Biochemist: The target is an HTH cro/C1-type domain-containing protein from Anaerococcus: MKINSLKIKMIMLEKGYNNGTLADKMGSTRQWLGAVLNRGHATMNYISKLAKALDVEPKEIIKPED

The starting antibody Fv, numbered sequentially along each chain, is: VH: QVQLVQSGAEVKKPGSSVKVSCKASGGSISKLRISWVRQAPGQGLEWMGWILRKYDKTNYAQKFQGRVIITADESSNTAYMELNSLKSEDTAVYYCAKFPEGYDSDDDDDSDSALDIWGQGTMVTVSS VL: DIVLTQTPLSLPVSLGDQASISCRSSQSLLEDDEEYFLHWYLQKPGQSPKLLIYKVSNRFSGVPDRFSGSGSGTDFTLKISRVEAEDLGVYFCSQTDEDARLTFGAGTKLELK

Predicted complex (target, then binder):
Amino acid sequence: MKINSLKIKMIMLEKGYNNGTLADKMGSTRQWLGAVLNRGHATMNYISKLAKALDVEPKEIIKPED
Amino acid sequence: QVQLVQSGAEVKKPGSSVKVSCKASGGSISKLRISWVRQAPGQGLEWMGWILRKYDKTNYAQKFQGRVIITADESSNTAYMELNSLKSEDTAVYYCAKFPEGYDSDDDDDSDSALDIWGQGTMVTVSS
Amino acid sequence: DIVLTQTPLSLPVSLGDQASISCRSSQSLLEDDEEYFLHWYLQKPGQSPKLLIYKVSNRFSGVPDRFSGSGSGTDFTLKISRVEAEDLGVYFCSQTDEDARLTFGAGTKLELK
């Protein structure tokens, strides 16, 4: 599933997260989150955890495949 | 550099509980993700769970869910692993170990996801 | 859950030999196989495990360059170009998932013939 990495990073900046602090809130790792944001794809389960940690709906951070 | 020093060996009876301590120095326990890993005599490594105290998060291996409690006390800079309802197959060396930092870092390039610092281990023997 | 299968379980060697240890995962370690959070530890007799290699091929600080890691997909290898006495012990591969949960292989004991 494609994700909008730029929008996610903008929300992170707005809410005061870096990769480490957001990954910790998710219960993930900094390296895993960094890899996800760099490649622009994630599993539905990871997207759900990411959206919950950012307090947004999953549809706000996913992209249509193209 | 962070160091992890564990409590001493224990001998326990079946049905009892054990609480192993893991004291950190050179860093704050609340900012570290501390994992617990055990090793039965002559056997491999078995992950039990981790704690990240700053976010009050724990994660337990399914095998130990309901029997293990992992806690951390910021005032003593110490993590604890408590294993309840002990059986003879719980006889093992119990290790605490940490993931590398990056907790408050803005640099996301150099973290890894491996256990870089390990405690010396605590032998727990469960026998009648 | 991911299962890591190490082969061989015991590897007898002479000092100066090249050694090769395999770790096979039951499934790909990342969705699109671009990054692998697979690591290698050495446990010397009577000691705690120590990190050797992280993320397939990166040597941890202080690890000699005779150790090298490689692999992709489901197949990973640790090589020792010239075995020394301090290299004897049990080698574990490990995988860290998205929730920082760990899986270990059963271990490979590197021992003298």

Structural biologist: All structures and effects here are computed predictions, not measurements.

Biochemist: What does heavy Y55D/A114K do?

Structural biologist: Y55, in CDR-H2, rests against target D24 and K25, while A114 in CDR-H3 has no steady contact. The pair is predicted to boost binding and becomes the template. D55 sits against D24 despite their like charges, K114 stays unengaged, and heavy K54 gains a salt bridge to D24. That bridge may explain the gain, but neither swap can be credited alone.

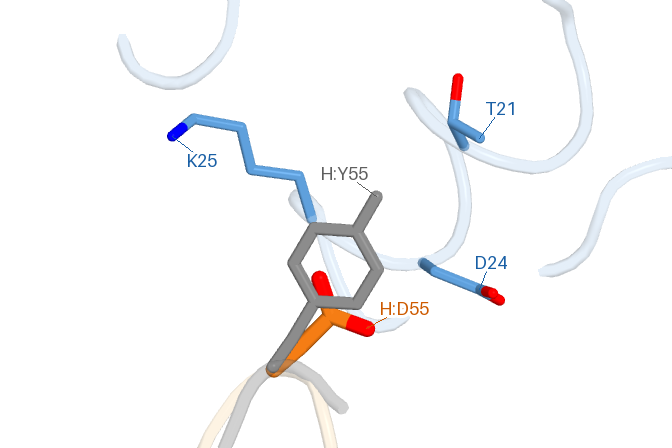
Heavy Y55D beside target T21, D24 and K25, with the old side chain gray, the new one orange and target residues blue. Only one of the repeated predictions is pictured each time, with dashes for its possible hydrogen bonds; the discussion ignores those that don't recur across predictions.

Biochemist: And light D97E, in CDR-L3?

Structural biologist: D97 only grazes target W32. The swap is predicted to diminish binding sharply, so the template stays. No reliable pose emerges. So faint a contact doesn't explain this, though the loop's shape may depend on the shorter side chain.

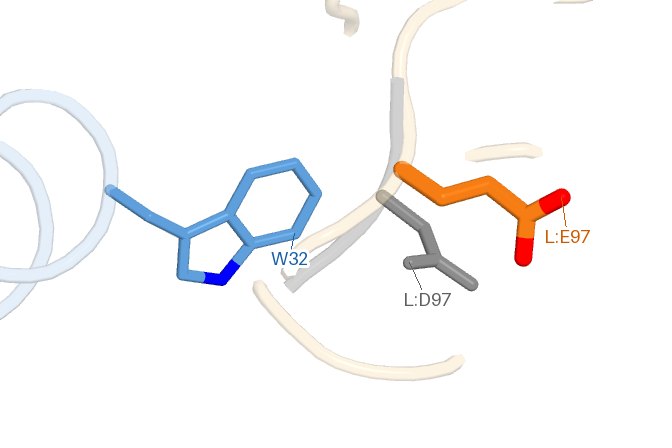
Light D97E with target W32.

Biochemist: What about heavy R33T?

Structural biologist: R33, in CDR-H1, forms a salt bridge with target D24 and a hydrogen bond to the S28 backbone. Threonine is predicted to diminish binding greatly and is dropped. The complex cannot be placed confidently, probably because a short, neutral side chain supplies neither arginine's reach nor its charge.

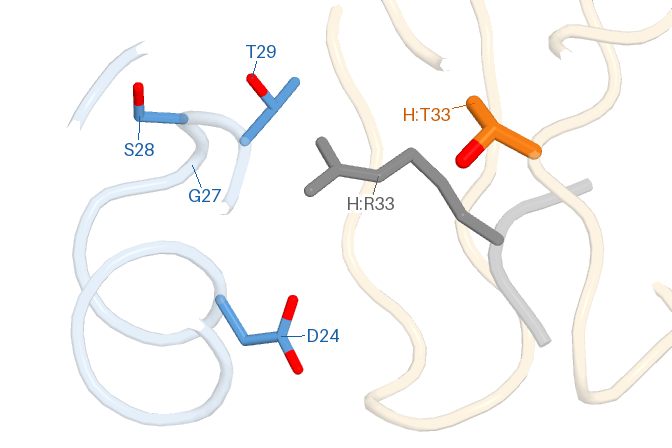
Heavy R33T with target D24, G27, S28 and T29.

Biochemist: How does heavy S111Y/D112N fare?

Structural biologist: In CDR-H3, S111 brushes target R30 and Q31. D112 lies against T29 and R30 and hydrogen-bonds to the backbone of R30 and Q31. Together the swaps are predicted to diminish binding severely, and neither is kept. The pose becomes uncertain. Asparagine may accept those bonds less well than a carboxylate, or tyrosine may crowd the loop.

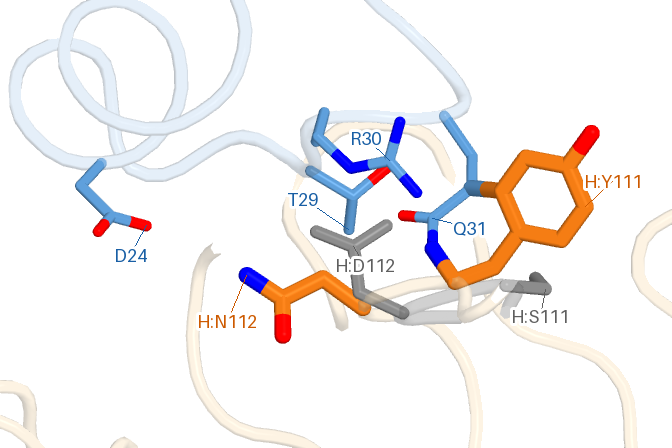
Heavy S111Y/D112N with target D24, T29, R30 and Q31.

Biochemist: And heavy D112Y with light E35V?

Structural biologist: D112 holds that same backbone, and E35 in CDR-L1 touches target A35. This combination is predicted to diminish binding, so the template stands. Y112 leans on R30 and Q31 without the hydrogen bonds, V35 has no steady contact, and heavy D110 loses its backbone bond to R30. The lost bonds are a plausible cause, although V35 may contribute.

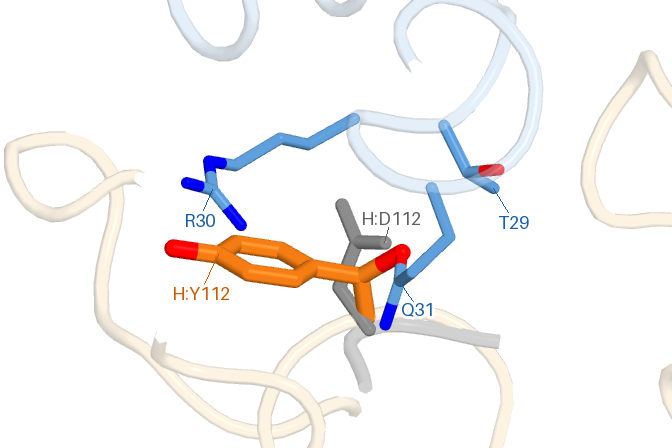
Heavy D112Y with target T29, R30 and Q31.

Biochemist: What happens with light F37L?

Structural biologist: F37, in CDR-L1, sits against target Q31 and W32. Predicted binding is essentially unchanged, and the template keeps phenylalanine. Leucine covers the same residues, suggesting that hydrophobic bulk matters more here than an aromatic ring. Heavy D112 also comes near the like-charged target D24, at no evident net cost.

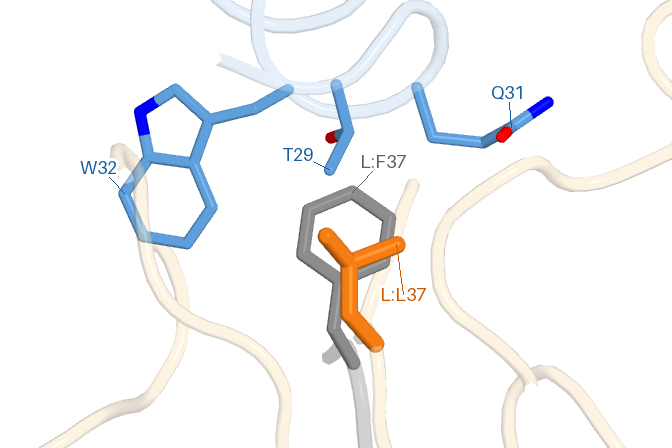
Light F37L with target T29, Q31 and W32.

Biochemist: What does the next round, heavy K57R, show?

Structural biologist: K57, in CDR-H2, donates a hydrogen bond to the backbone of target K25. Arginine is predicted to diminish binding, so lysine stays. R57 keeps the bond and heavy D108 gains a backbone bond to target Q31, but light L30 leaves target W32. Perhaps the larger side chain shifts the antibody enough to loosen distant packing.

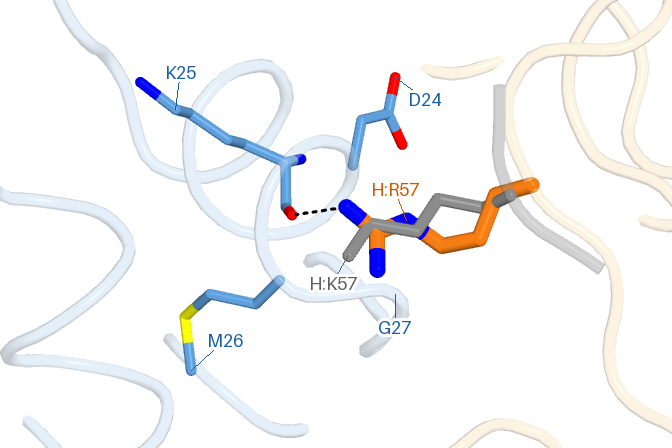
Heavy K57R with target D24, K25, M26 and G27.

Biochemist: And light D99W?

Structural biologist: D99, in CDR-L3, makes a salt bridge with target K49. Tryptophan is predicted to boost binding greatly and joins the template. It lies across S28, Y46 and K49, while light E98 also loses its bridge to K49. Burying a broad ring against the tyrosine and the lysine's hydrocarbon stem probably outweighs the charge pairs, which water can weaken at a protein surface.

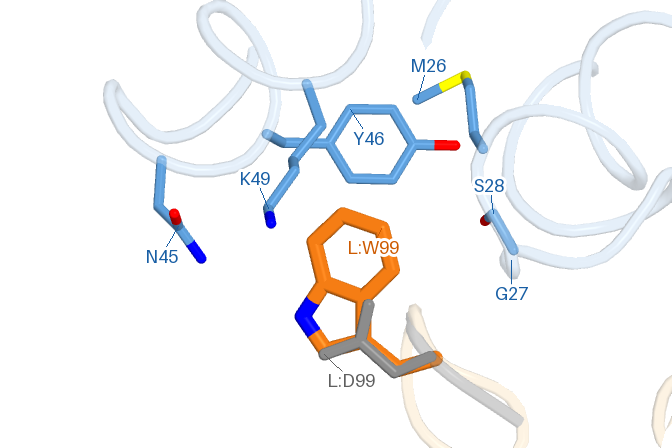
Light D99W with target M26, G27, S28, N45, Y46 and K49.

Biochemist: What about heavy D104H with light D32H?

Structural biologist: Both are peripheral: heavy D104 in CDR-H3 skims target N18, and light D32 in CDR-L1 skims target R39 and H41. The pair is predicted to boost binding and is carried forward. H104 only grazes R30, and H32 only grazes R39, so the contacts don't explain the gain. Removing negative charge from these acidic loops might help.

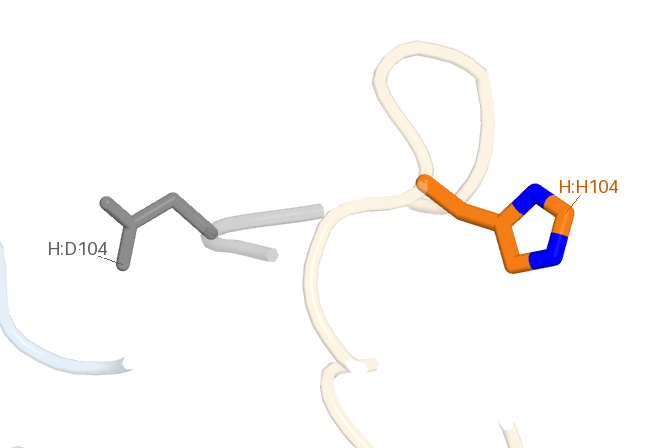
Heavy D104H, with the old binder laid onto the new pose and no target residue close enough to draw.

Biochemist: How does light K55N do?

Structural biologist: K55, in CDR-L2, has only marginal contact with target Q31. The swap leaves predicted binding about level and isn't adopted. N55 and heavy S113 both gain hydrogen bonds to Q31, but these may merely replace bonds to water.

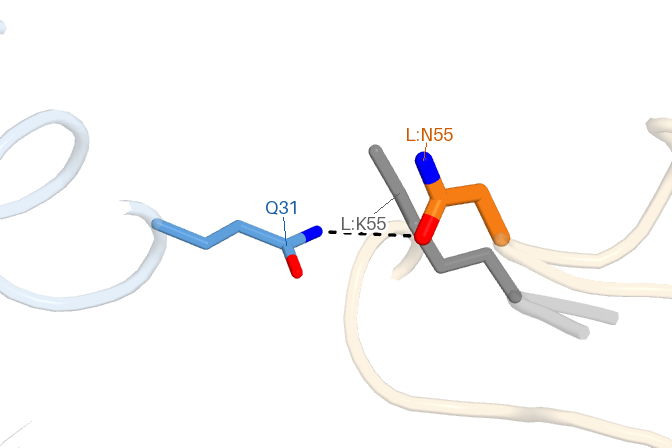
Light K55N with target Q31.

Biochemist: And heavy H104Y with light W99D?

Structural biologist: H104 brushes target R30, while W99 in this template covers G27, S28, Y46 and K49. The two swaps are predicted to diminish binding steeply and are set aside. Y104 finds no steady partner, and light D99 and E98 regain their bridges to K49. Losing the ring's packing is the likelier cause, though this round cannot separate the swaps.

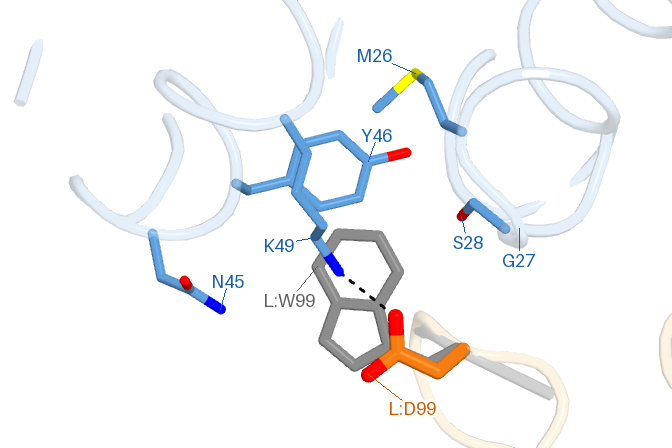
Light W99D, paired with heavy H104Y, with target M26, G27, S28, N45, Y46 and K49 drawn.

Biochemist: What about light K55N/W99D?

Structural biologist: K55 just reaches target Q31, and W99 covers the patch around Y46. This pairing is predicted to diminish binding, so the template holds. N55 and heavy S113 bond to Q31, and the K49 bridges return. Since K55N alone is neutral, the loss probably comes from removing tryptophan.

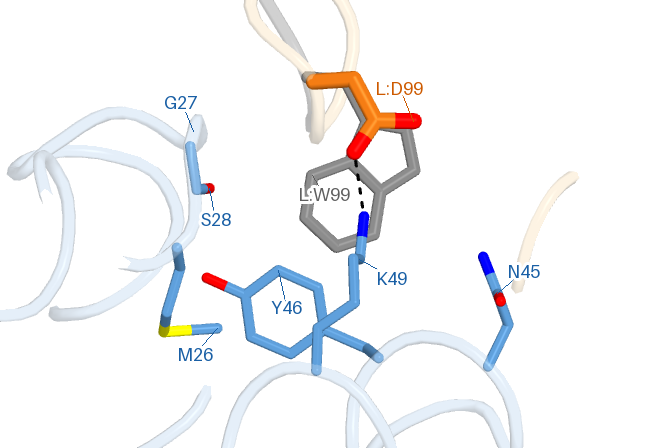
Light W99D, paired with light K55N, with target M26, G27, S28, N45, Y46 and K49 drawn.

Biochemist: And heavy H104E?

Structural biologist: H104 has just its faint contact with target R30. Predicted binding hardly moves, and histidine stays. E104 makes a backbone hydrogen bond to target N18. Tolerating an acid here suggests that the earlier gain does not depend on histidine at this position, though light D32H hasn't been isolated.

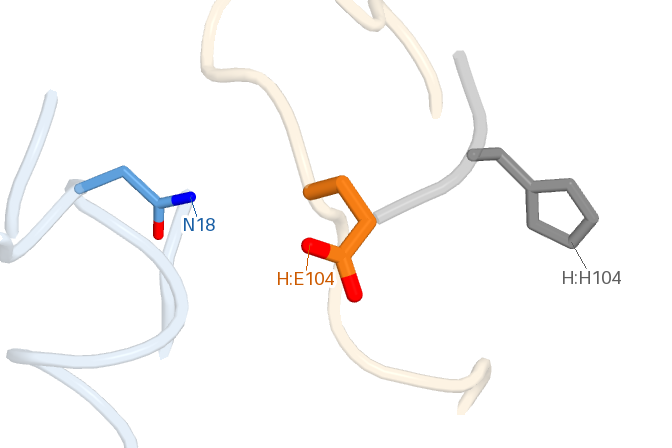
Heavy H104E with target N18, the old binder laid onto the new pose.

Biochemist: What does light W99D do alone?

Structural biologist: W99 spans target G27, S28, Y46 and K49. Aspartate is predicted to diminish binding dramatically, so tryptophan remains. Light D99 and E98 again pair with K49. With the swap isolated, the salt bridges appear to be a poor substitute for the ring's packing.

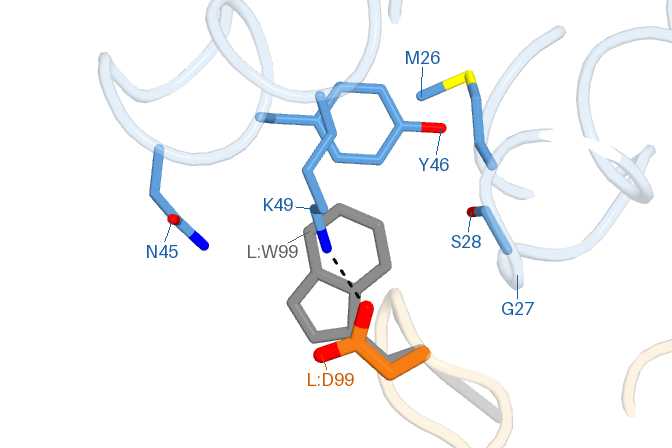
Light W99D with target M26, G27, S28, N45, Y46 and K49.

Biochemist: And heavy K54R with light E31T?

Structural biologist: K54 forms a salt bridge with target D24, and E31 in CDR-L1 lightly touches target R39. The combination is predicted to diminish binding heavily and isn't kept. R54 has no steady contact, while T31 settles against target W32 and light H32 against R39. The lost bridge may be responsible, but the light swap could share the blame.

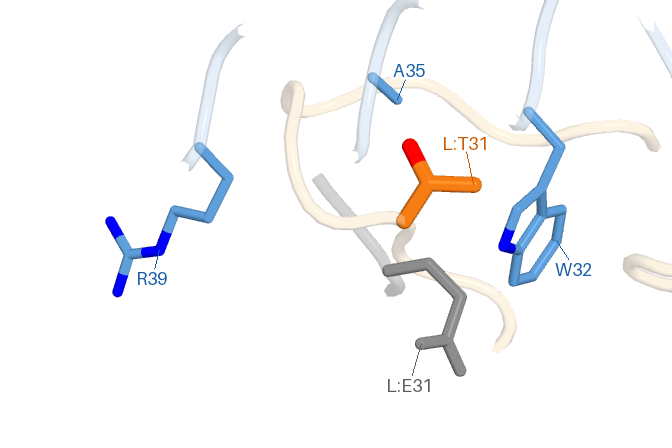
Light E31T with target W32, A35 and R39.

Biochemist: Which design comes out best overall?

Structural biologist: The template carrying heavy Y55D/D104H/A114K and light D32H/D99W. It has a confidently modelled interface, and its swaps together are predicted to boost binding greatly over the start.

Its sequence is: VH: QVQLVQSGAEVKKPGSSVKVSCKASGGSISKLRISWVRQAPGQGLEWMGWILRKDDKTNYAQKFQGRVIITADESSNTAYMELNSLKSEDTAVYYCAKFPEGYHSDDDDDSDSKLDIWGQGTMVTVSS VL: DIVLTQTPLSLPVSLGDQASISCRSSQSLLEHDEEYFLHWYLQKPGQSPKLLIYKVSNRFSGVPDRFSGSGSGTDFTLKISRVEAEDLGVYFCSQTDEWARLTFGAGTKLELK

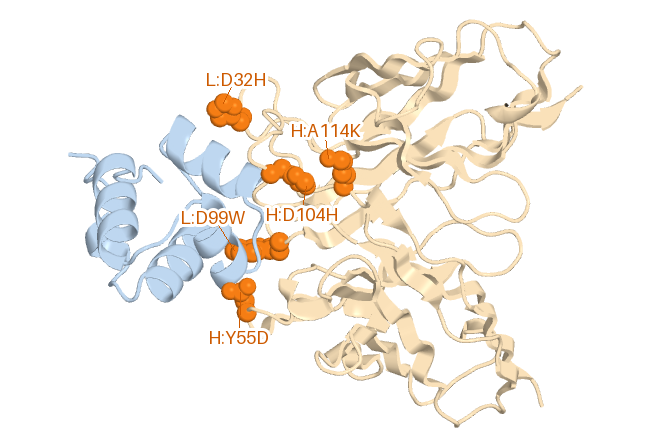
The whole final complex, with the target pale blue, the binder pale orange and side chains that differ from the start as orange spheres.

Biochemist: So what does this target want from a binder?

Structural biologist: The predictions favor a large aromatic at light 99, over target G27, S28, Y46 and K49, with light E98 alongside bonding to S28 and touching W32 and Y46. Target Q31 and W32 suit a hydrophobic residue at light 37, either phenylalanine or leucine.

On the heavy side, they favor positive charges at target D24, from R33 and probably K54, with heavy W50 and L52 packing nearby. Heavy 57 prefers lysine to arginine at the target K25 backbone. Heavy D112 looks worth keeping for the backbone of target R30 and Q31, although it is only ever swapped in pairs.

They argue against shortening heavy R33, lengthening light D97, or trading light W99 for salt bridges. Keeping a charge doesn't make a swap safe, and extra hydrogen bonds at the rim bring no predicted benefit on their own.